Tuning a minibinder against a Bacteroidota nucleotidyl transferase domain protein

A lone phenylalanine sits among the leucines of this binding site, in a hydrophobic strip bordered largely by basic side chains. The target is a polymerase nucleotidyl transferase domain-containing protein from Bacteroidota, and the binder is a 91-residue minibinder. All structures and binding effects described here were predicted computationally, and none is an experimental result.

Target sequence: MIVADETPAFKVIKESIIELLPESSIILFGSMARHDHSDDSDYDLMIITKDFHDNKQIRLFKSLIRKKLAHNHIPADIIIQSKEEVELKKKITGHIVRQAIMEGIPLTSGDENSFKQLQS

Starting binder: SDEEILDEIADILMNLEINGVFSEEEISLLASLLKKSKSANKILVIFLKSEYKKAKKEKEKLKEQIKELADKMAELGSDKEVVKELKKIVQ

In silico complex, binder last:
Amino acid sequence: MIVADETPAFKVIKESIIELLPESSIILFGSMARHDHSDDSDYDLMIITKDFHDNKQIRLFKSLIRKKLAHNHIPADIIIQSKEEVELKKKITGHIVRQAIMEGIPLTSGDENSFKQLQS
Amino acid sequence: SDEEILDEIADILMNLEINGVFSEEEISLLASLLKKSKSANKILVIFLKSEYKKAKKEKEKLKEQIKELADKMAELGSDKEVVKELKKIVQ
């Protein structure tokens, strides 16, 4: 398993998310993870939370995080799923959560073993 | 709509992060929006706790504004637990 190299953008992404969701894991997927992106590409991020949040809470978290990252010139598309939701949805062929698990790279080195477990 | 209310709340909270303090109009508006959307209460507490912890130059002004927000929320009949948590942030 490969953890993404620390960049200034990855540091800002991690800090912005952890301030609001301190026990979360952050997965980079999509073109940035596949290394087939342009300089104008958006970051595709999946945030895996310890606890379930309802749809209104998810909407507010996404809005805040997206705005914080945009303020720092990091355009991002964000999905937020609890650990439990990831375990269920990763089994669904064609689901974005499954795609993120299969092609994604964890942004924190402490999450390597946990992420490997999700991929199995 | 609920989506519009949550986006307005997010905009006010982002302005706080950028500016370090609320405007006077934002405090009253935020209190009224939070009455319409109770789902935002937990996130509000998390956000304000983080911002107050980070505050330096405007920390005393922000402290007064968080107290003012809590008082306005109480006046509007918002959840007593949330009001209590906000006041606890700035103790």

In the starting model, binder helix 1 laid Ile9, Ala10 and Leu13 over target Leu60 and Leu64, while its acidic residues paired with target Lys56, Lys67 and Lys68. From binder helix 3, Ile43 met that phenylalanine, target Phe61, and Ile46 and Phe47 covered target Leu20. Each variant was made from the best design so far, called the baseline, and all mutations are in the binder.

The first variant, E3D/F22L, gave a predicted gain. Glu3 in binder helix 1 had rested against target Arg59, and the shorter Asp3 kept that contact while adding a salt bridge. Binder position 22, in a loop, made no lasting target contact as either Phe or Leu. The salt bridge was the visible change, but neither mutation could be credited alone. Both were carried forward.

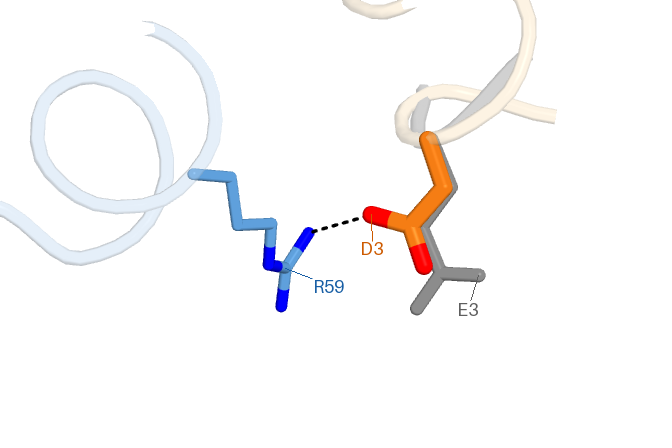
E3D beside target Arg59, with the old side chain in gray, the new one in orange and the target residue in blue. In every panel, a dashed line is a polar contact in that particular model; only those that persist from model to model count as bonds in the text.

S37V outperformed the new baseline in silico. Ser37, in a binder loop, had no regular partner, whereas Val37 leaned on target Lys56, plausibly using the hydrocarbon part of the lysine. Binder Leu6 also reached target Leu60, and binder Ser39 gained a hydrogen bond to target Asp54 and a backbone hydrogen bond with target Gln57. This end of the interface seemed to seat better, and Val37 joined the baseline.

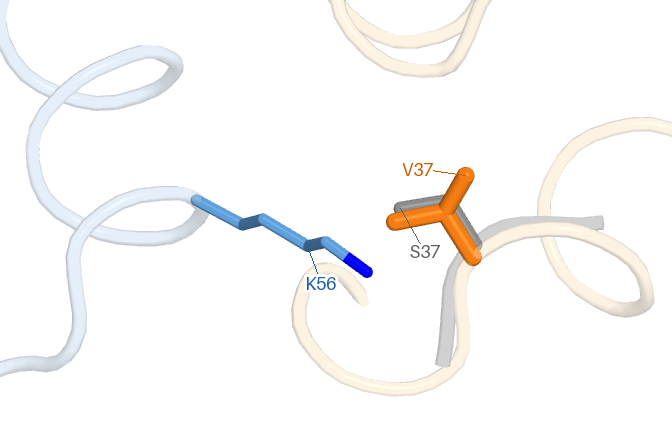
S37V and target Lys56.

A10E produced a large predicted loss. Ala10 in binder helix 1 had fitted against target Leu64 and Lys67, and with Glu10 the binder could not be placed reliably. A nearby lysine can make glutamate look attractive, but there was probably too little room for it, and burying a charge beside a leucine is costly.

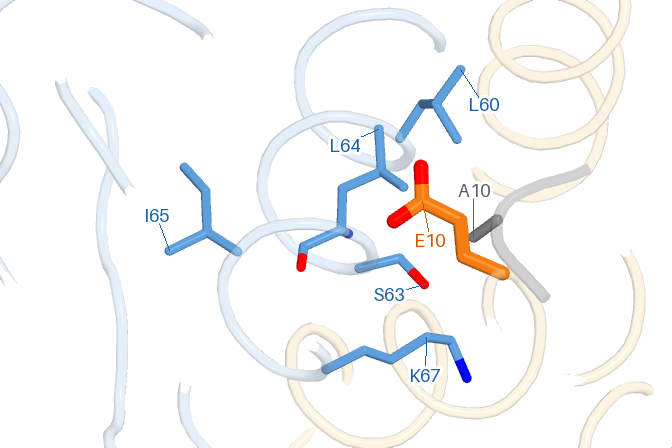
A10E overlaid on the baseline pose, with target Leu60, Ser63, Leu64 and Lys67.

The calculation strongly disfavored A10R/F47Q. Binder Ala10 had touched target Leu64 and Lys67, and Phe47 in binder helix 3 had covered target Leu20 and Leu64. No trustworthy complex emerged for the variant. Arginine may have crowded the interface while glutamine removed hydrophobic cover, though their effects could not be separated.

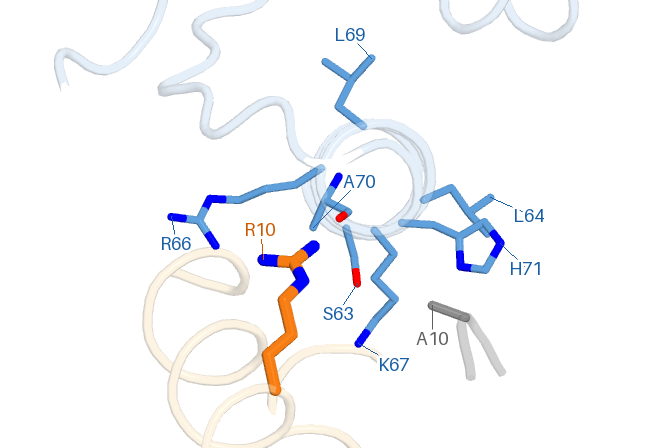
A10R superimposed on the baseline pose, near target Ser63, Leu64, Lys67 and His71.

M14I/I43P was predicted to bind much more weakly. Met14 in binder helix 1 had lain along target Leu64, Lys67 and Lys68, and Ile43 in binder helix 3 against target Gln57, Leu60 and Phe61. The variant's placement was too uncertain to read new contacts. A branched side chain and a proline, which lacks a backbone NH, may together have disturbed this baseline's fit, but the cause remained unclear.

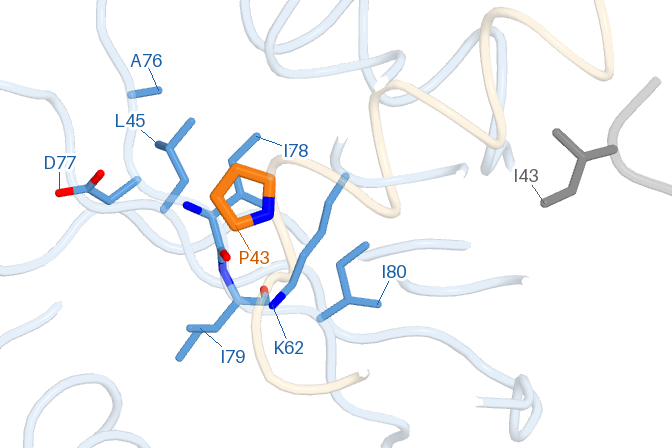
I43P with the variant laid onto the baseline pose, showing target Leu45, Lys62 and Ala76 through Ile80.

V37F underperformed in silico. Binder Phe37 still touched target Lys56, as valine had, but neighbouring contacts suffered. Binder Asp2 and Asp3 no longer nestled against target Lys56 and Arg59, respectively, and binder Ser39 lost its hydrogen bond to target Asp54. The ring was probably too bulky for this corner, and valine stayed.

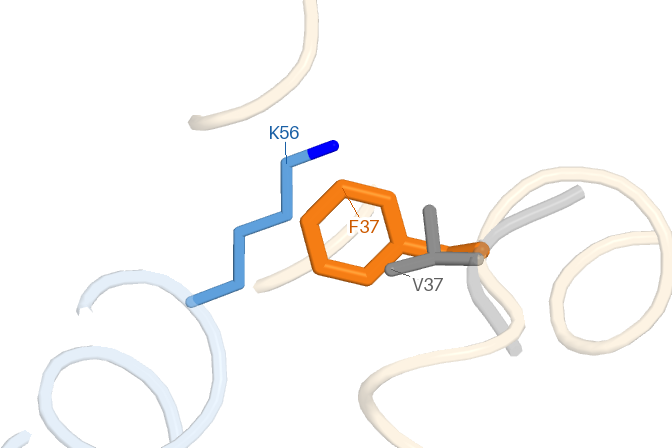
V37F next to target Lys56.

E17Y/L29K was predicted to bind more tightly. Glu17 in binder helix 1 had formed a salt bridge with target Lys68, but also sat near the like charge of target Glu19. Tyr17 lay against target Lys68 and His71 and hydrogen bonded to target Asn72. A neutral ring with a polar tip plausibly suited this patch of mixed charge. Position 29 in binder helix 2 had no steady contact before or after, although an indirect contribution was possible. Both mutations entered the baseline.

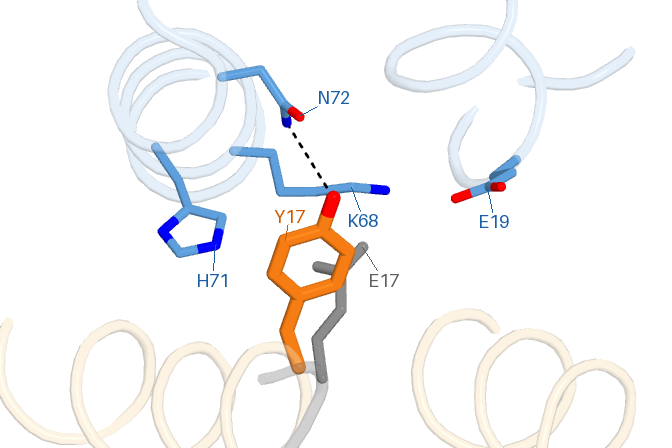
E17Y among target Glu19, Lys68, His71 and Asn72.

D11S/I43P left predicted binding about the same. Ser11 in binder helix 1 gave up the aspartate's salt bridge to target Lys67. Binder Pro43 kept the isoleucine's contacts with target Gln57, Leu60 and Phe61, and binder Ile46 now reached that phenylalanine too. Proline could therefore fill this spot, so the predicted loss with M14I/I43P probably depended on that pairing or on the older baseline. Neither mutation was kept.

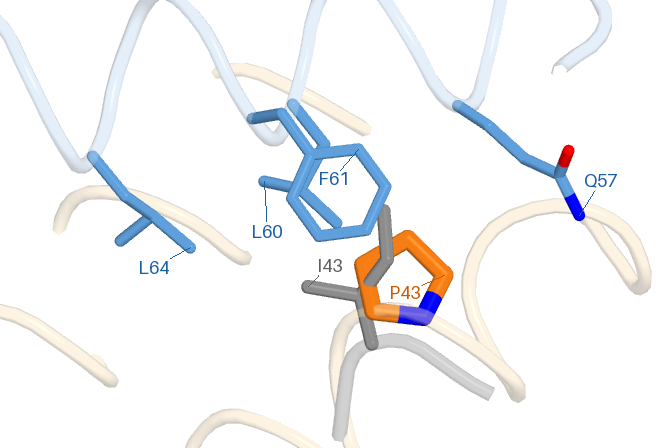
I43P facing target Gln57, Leu60, Phe61 and Leu64.

M14I/E58N came out level with the baseline in silico. Binder Ile14 retained the methionine's contacts with target Lys67 and Lys68 and added target Leu64, while binder loop position 58 stayed out of the interface. Either hydrophobic side chain seemed able to lie along the lysine stems here. The baseline did not change.

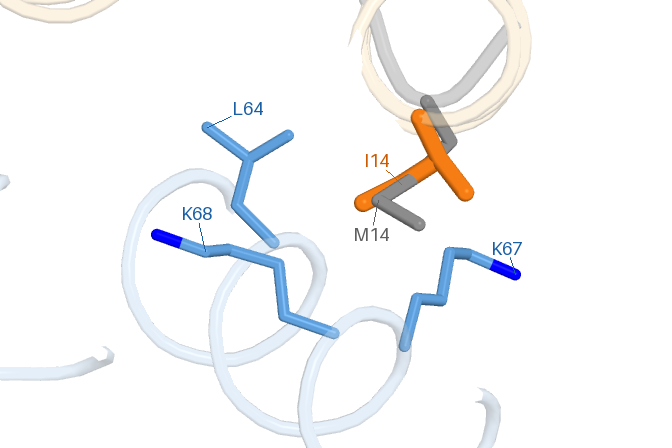
M14I with target Leu64, Lys67 and Lys68.

With S39E came a large predicted loss. Ser39 in binder helix 3 had hydrogen bonded to target Asp54, touched target Lys56 and made a backbone hydrogen bond with target Gln57. The variant had no dependable binding geometry. Glutamate likely put a longer, negative side chain beside the target aspartate, where a small hydroxyl had fitted well.

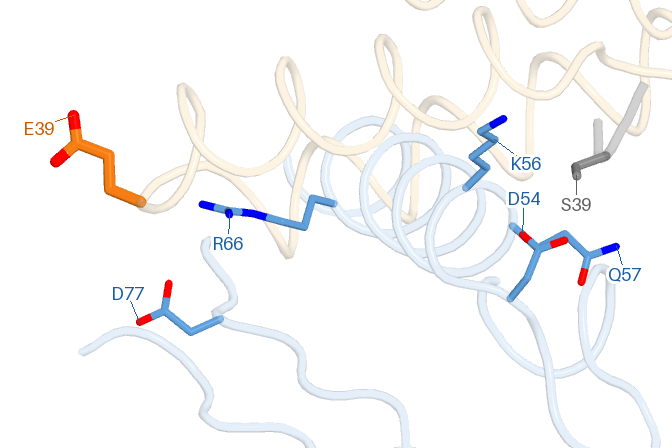
S39E overlaid on the baseline pose, with target Asp54, Lys56 and Gln57.

K54R made no appreciable difference to predicted binding and was not adopted. In binder helix 3, Arg54 preserved the lysine's salt bridge to target Glu19, though not its close packing, and remained near the positive target Lys68. Both the attraction and the repulsion survived the swap, which may explain the tie.

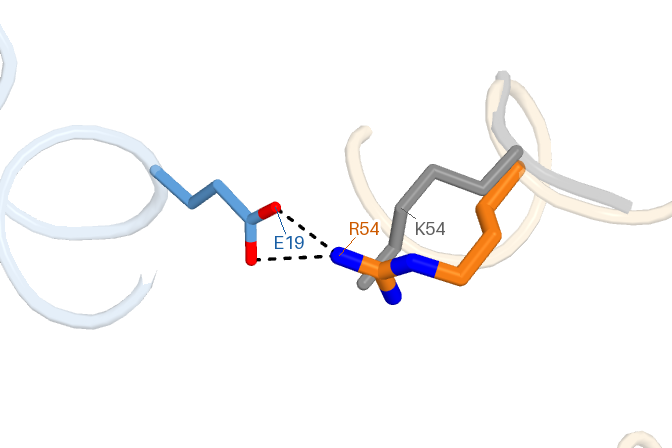
K54R and target Glu19.

D3N was neither favored nor disfavored by the calculation. Binder Asn3 stayed against target Arg59 without the salt bridge, and binder Ala10 regained a contact with target Leu64 that had lapsed with E17Y/L29K. The charge at binder position 3 thus seemed to matter little. Asp3 remained in the baseline.

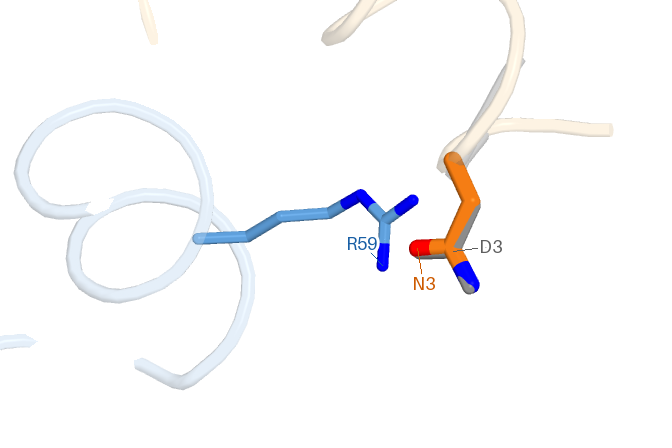
D3N beside target Arg59.

Y17D was predicted to bind more weakly. Binder Asp17 formed a salt bridge with target Lys68, but lost the ring's packing against target Lys68 and His71 and the hydrogen bond to target Asn72. It also put a negative charge back at this position near target Glu19. New contacts from binder Ala10 and Met14 to target Leu64 did not compensate. This single mutation supported the idea that tyrosine had contributed to the earlier predicted gain.

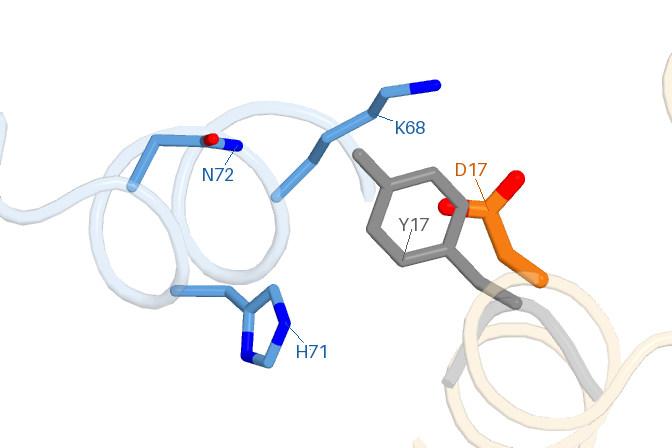
Y17D with target Lys68, His71 and Asn72.

I9M/F47L underperformed by a wide margin in silico. Ile9 in binder helix 1 had contacted target Leu60, and binder Phe47 had spanned target Leu20 and Leu64. Although both replacements were hydrophobic, no convincing bound arrangement was found. Shape probably mattered as well as greasiness over these leucines, but either mutation, or both, could have been responsible.

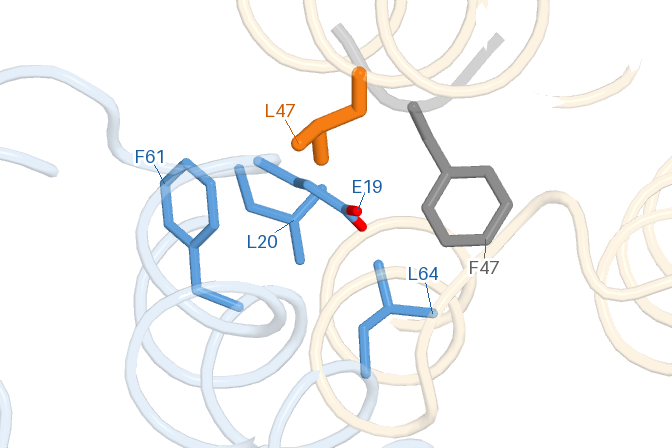
F47L superimposed on the baseline pose, with target Glu19, Leu20, Phe61 and Leu64.

A10I/Y17I was heavily disfavored by the calculation. Binder Ala10 had only grazed the target, whereas Ile10 pressed against target Leu60, Ser63 and Lys67. Binder Ile17 held none of the tyrosine's contacts. The salt bridges from binder Asp3 to target Arg59 and binder Asp11 to target Lys67 also disappeared, as did the contact of binder Ile9 with target Leu60. Extra bulk at position 10 may have levered helix 1 away, on top of the loss of the ring.

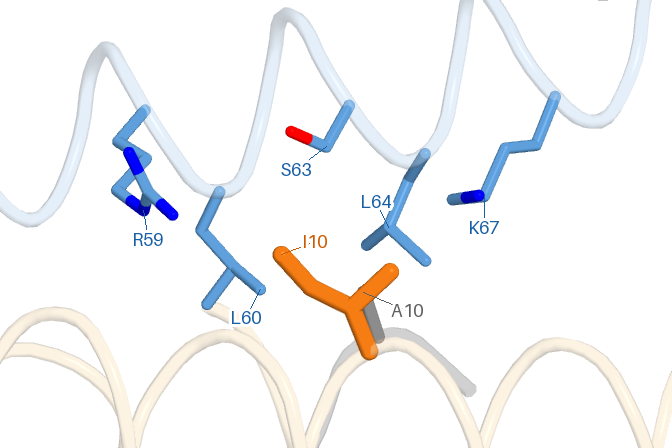
A10I opposite target Arg59, Leu60, Ser63, Leu64 and Lys67.

For I46E, the result was a predicted loss. Ile46 in binder helix 3 had covered target Leu20, and Glu46 found no steady partner. A carboxylate is a poor match for a leucine surface, and the neighbouring target Glu19 may have discouraged it further.

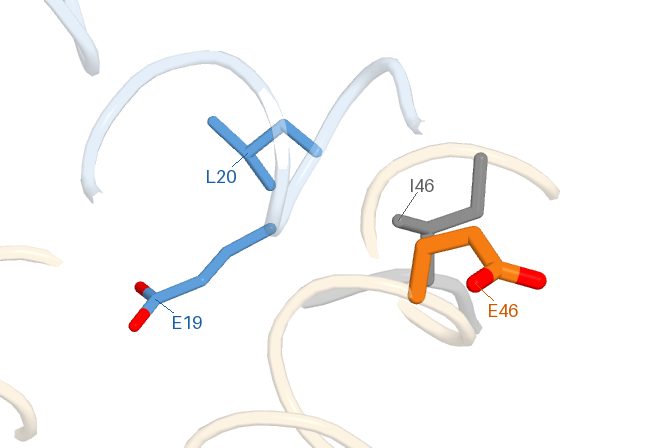
I46E near target Glu19 and Leu20.

D7E/A10Y was predicted to bind far more weakly. In the baseline, Asp7 in binder helix 1 formed a salt bridge with target Arg59, and binder Ala10 lightly brushed target Leu60, Ser63, Leu64 and Lys67. The variant could not be positioned with any certainty. D7E may have contributed, but every variant that enlarged position 10 had suffered a large predicted loss, whatever the chemistry, which pointed to a lack of space.

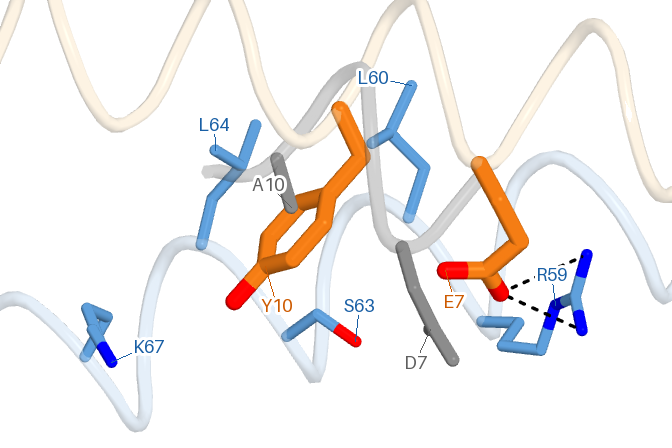
D7E and A10Y with target Arg59, Leu60, Ser63, Leu64 and Lys67.

D3S/L6V roughly matched the baseline in silico. Binder Ser3 still touched target Arg59 but made no salt bridge, and Val6, a turn along helix 1, kept the leucine's contacts with target Lys56, Arg59 and Leu60. Binder Met14 picked up target Leu64, and binder Ser39 shifted its packing from target Lys56 to Gln57 as binder Val37 regained that lysine. The interface appeared to adjust around the smaller side chains, and neither was retained.

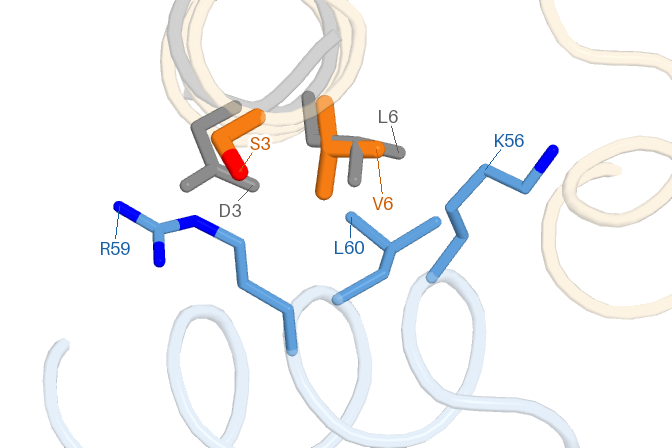
D3S and L6V with target Lys56, Arg59 and Leu60.

D3E, a return to the starting residue, brought no clear predicted change. Binder Glu3 rested against target Arg59 without the aspartate's salt bridge. This cast further doubt on that bridge as the source of the predicted gain from E3D/F22L, which may have involved Leu22 or depended on the starting background. The contacts did not settle it, and Asp3 stayed.

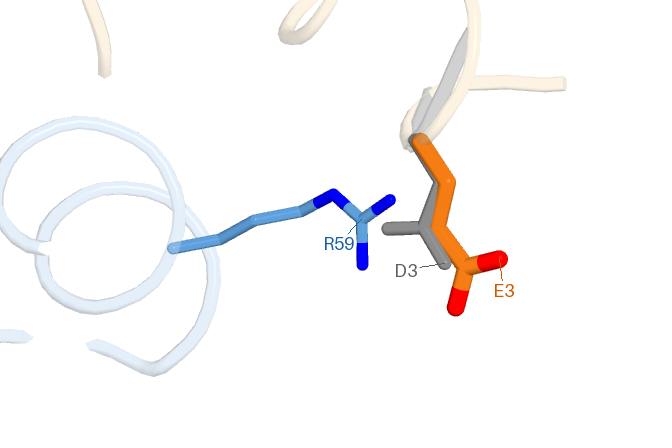
D3E alongside target Arg59.

The best design overall carried E3D/E17Y/F22L/L29K/S37V. It was predicted to bind much more tightly than the starting binder, and its interface was modelled with confidence.

Final binder: SDDEILDEIADILMNLYINGVLSEEEISKLASLLKKVKSANKILVIFLKSEYKKAKKEKEKLKEQIKELADKMAELGSDKEVVKELKKIVQ

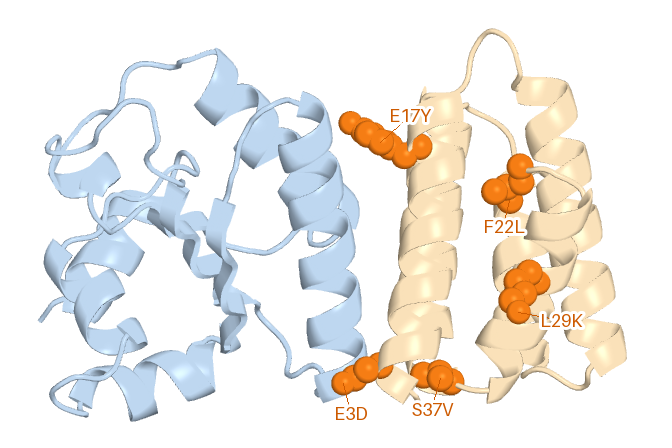
The whole final complex, with the target in pale blue, the binder in pale orange and the side chains that differ from the start as orange spheres.

Taken together, the predictions favored a binder that covered target Leu20, Leu60, Phe61 and Leu64 with well-fitted hydrophobic side chains, here binder Leu6, Ile9, Leu13, Ile43, Ile46 and Phe47. They favored a very small residue, alanine, at binder position 10. At one end of the strip, binder Tyr17 was preferred to an acid against target Lys68, His71 and Asn72. At the other, the preference was for a small hydrogen-bonding serine at binder position 39, facing target Asp54, and a compact valine at binder position 37, although its contact with target Lys56 did not persist in the final model.

The predictions were more permissive elsewhere. Binder position 3 accepted Asp, Glu or Asn, and binder position 54 accepted Lys or Arg opposite target Glu19. Binder Ser3, Val6, Ser11, Ile14 and Pro43 were each tolerated within a particular double mutation, although Ile14 and Pro43 together were strongly disfavored on an earlier baseline. What the calculations argued against was a larger side chain at binder position 10, a bulky ring at 37, an acid at 17, 39 or 46, and the paired changes that replaced Phe47. Despite the target's basic rim, they favored close fit and hydrophobic cover over added negative charge.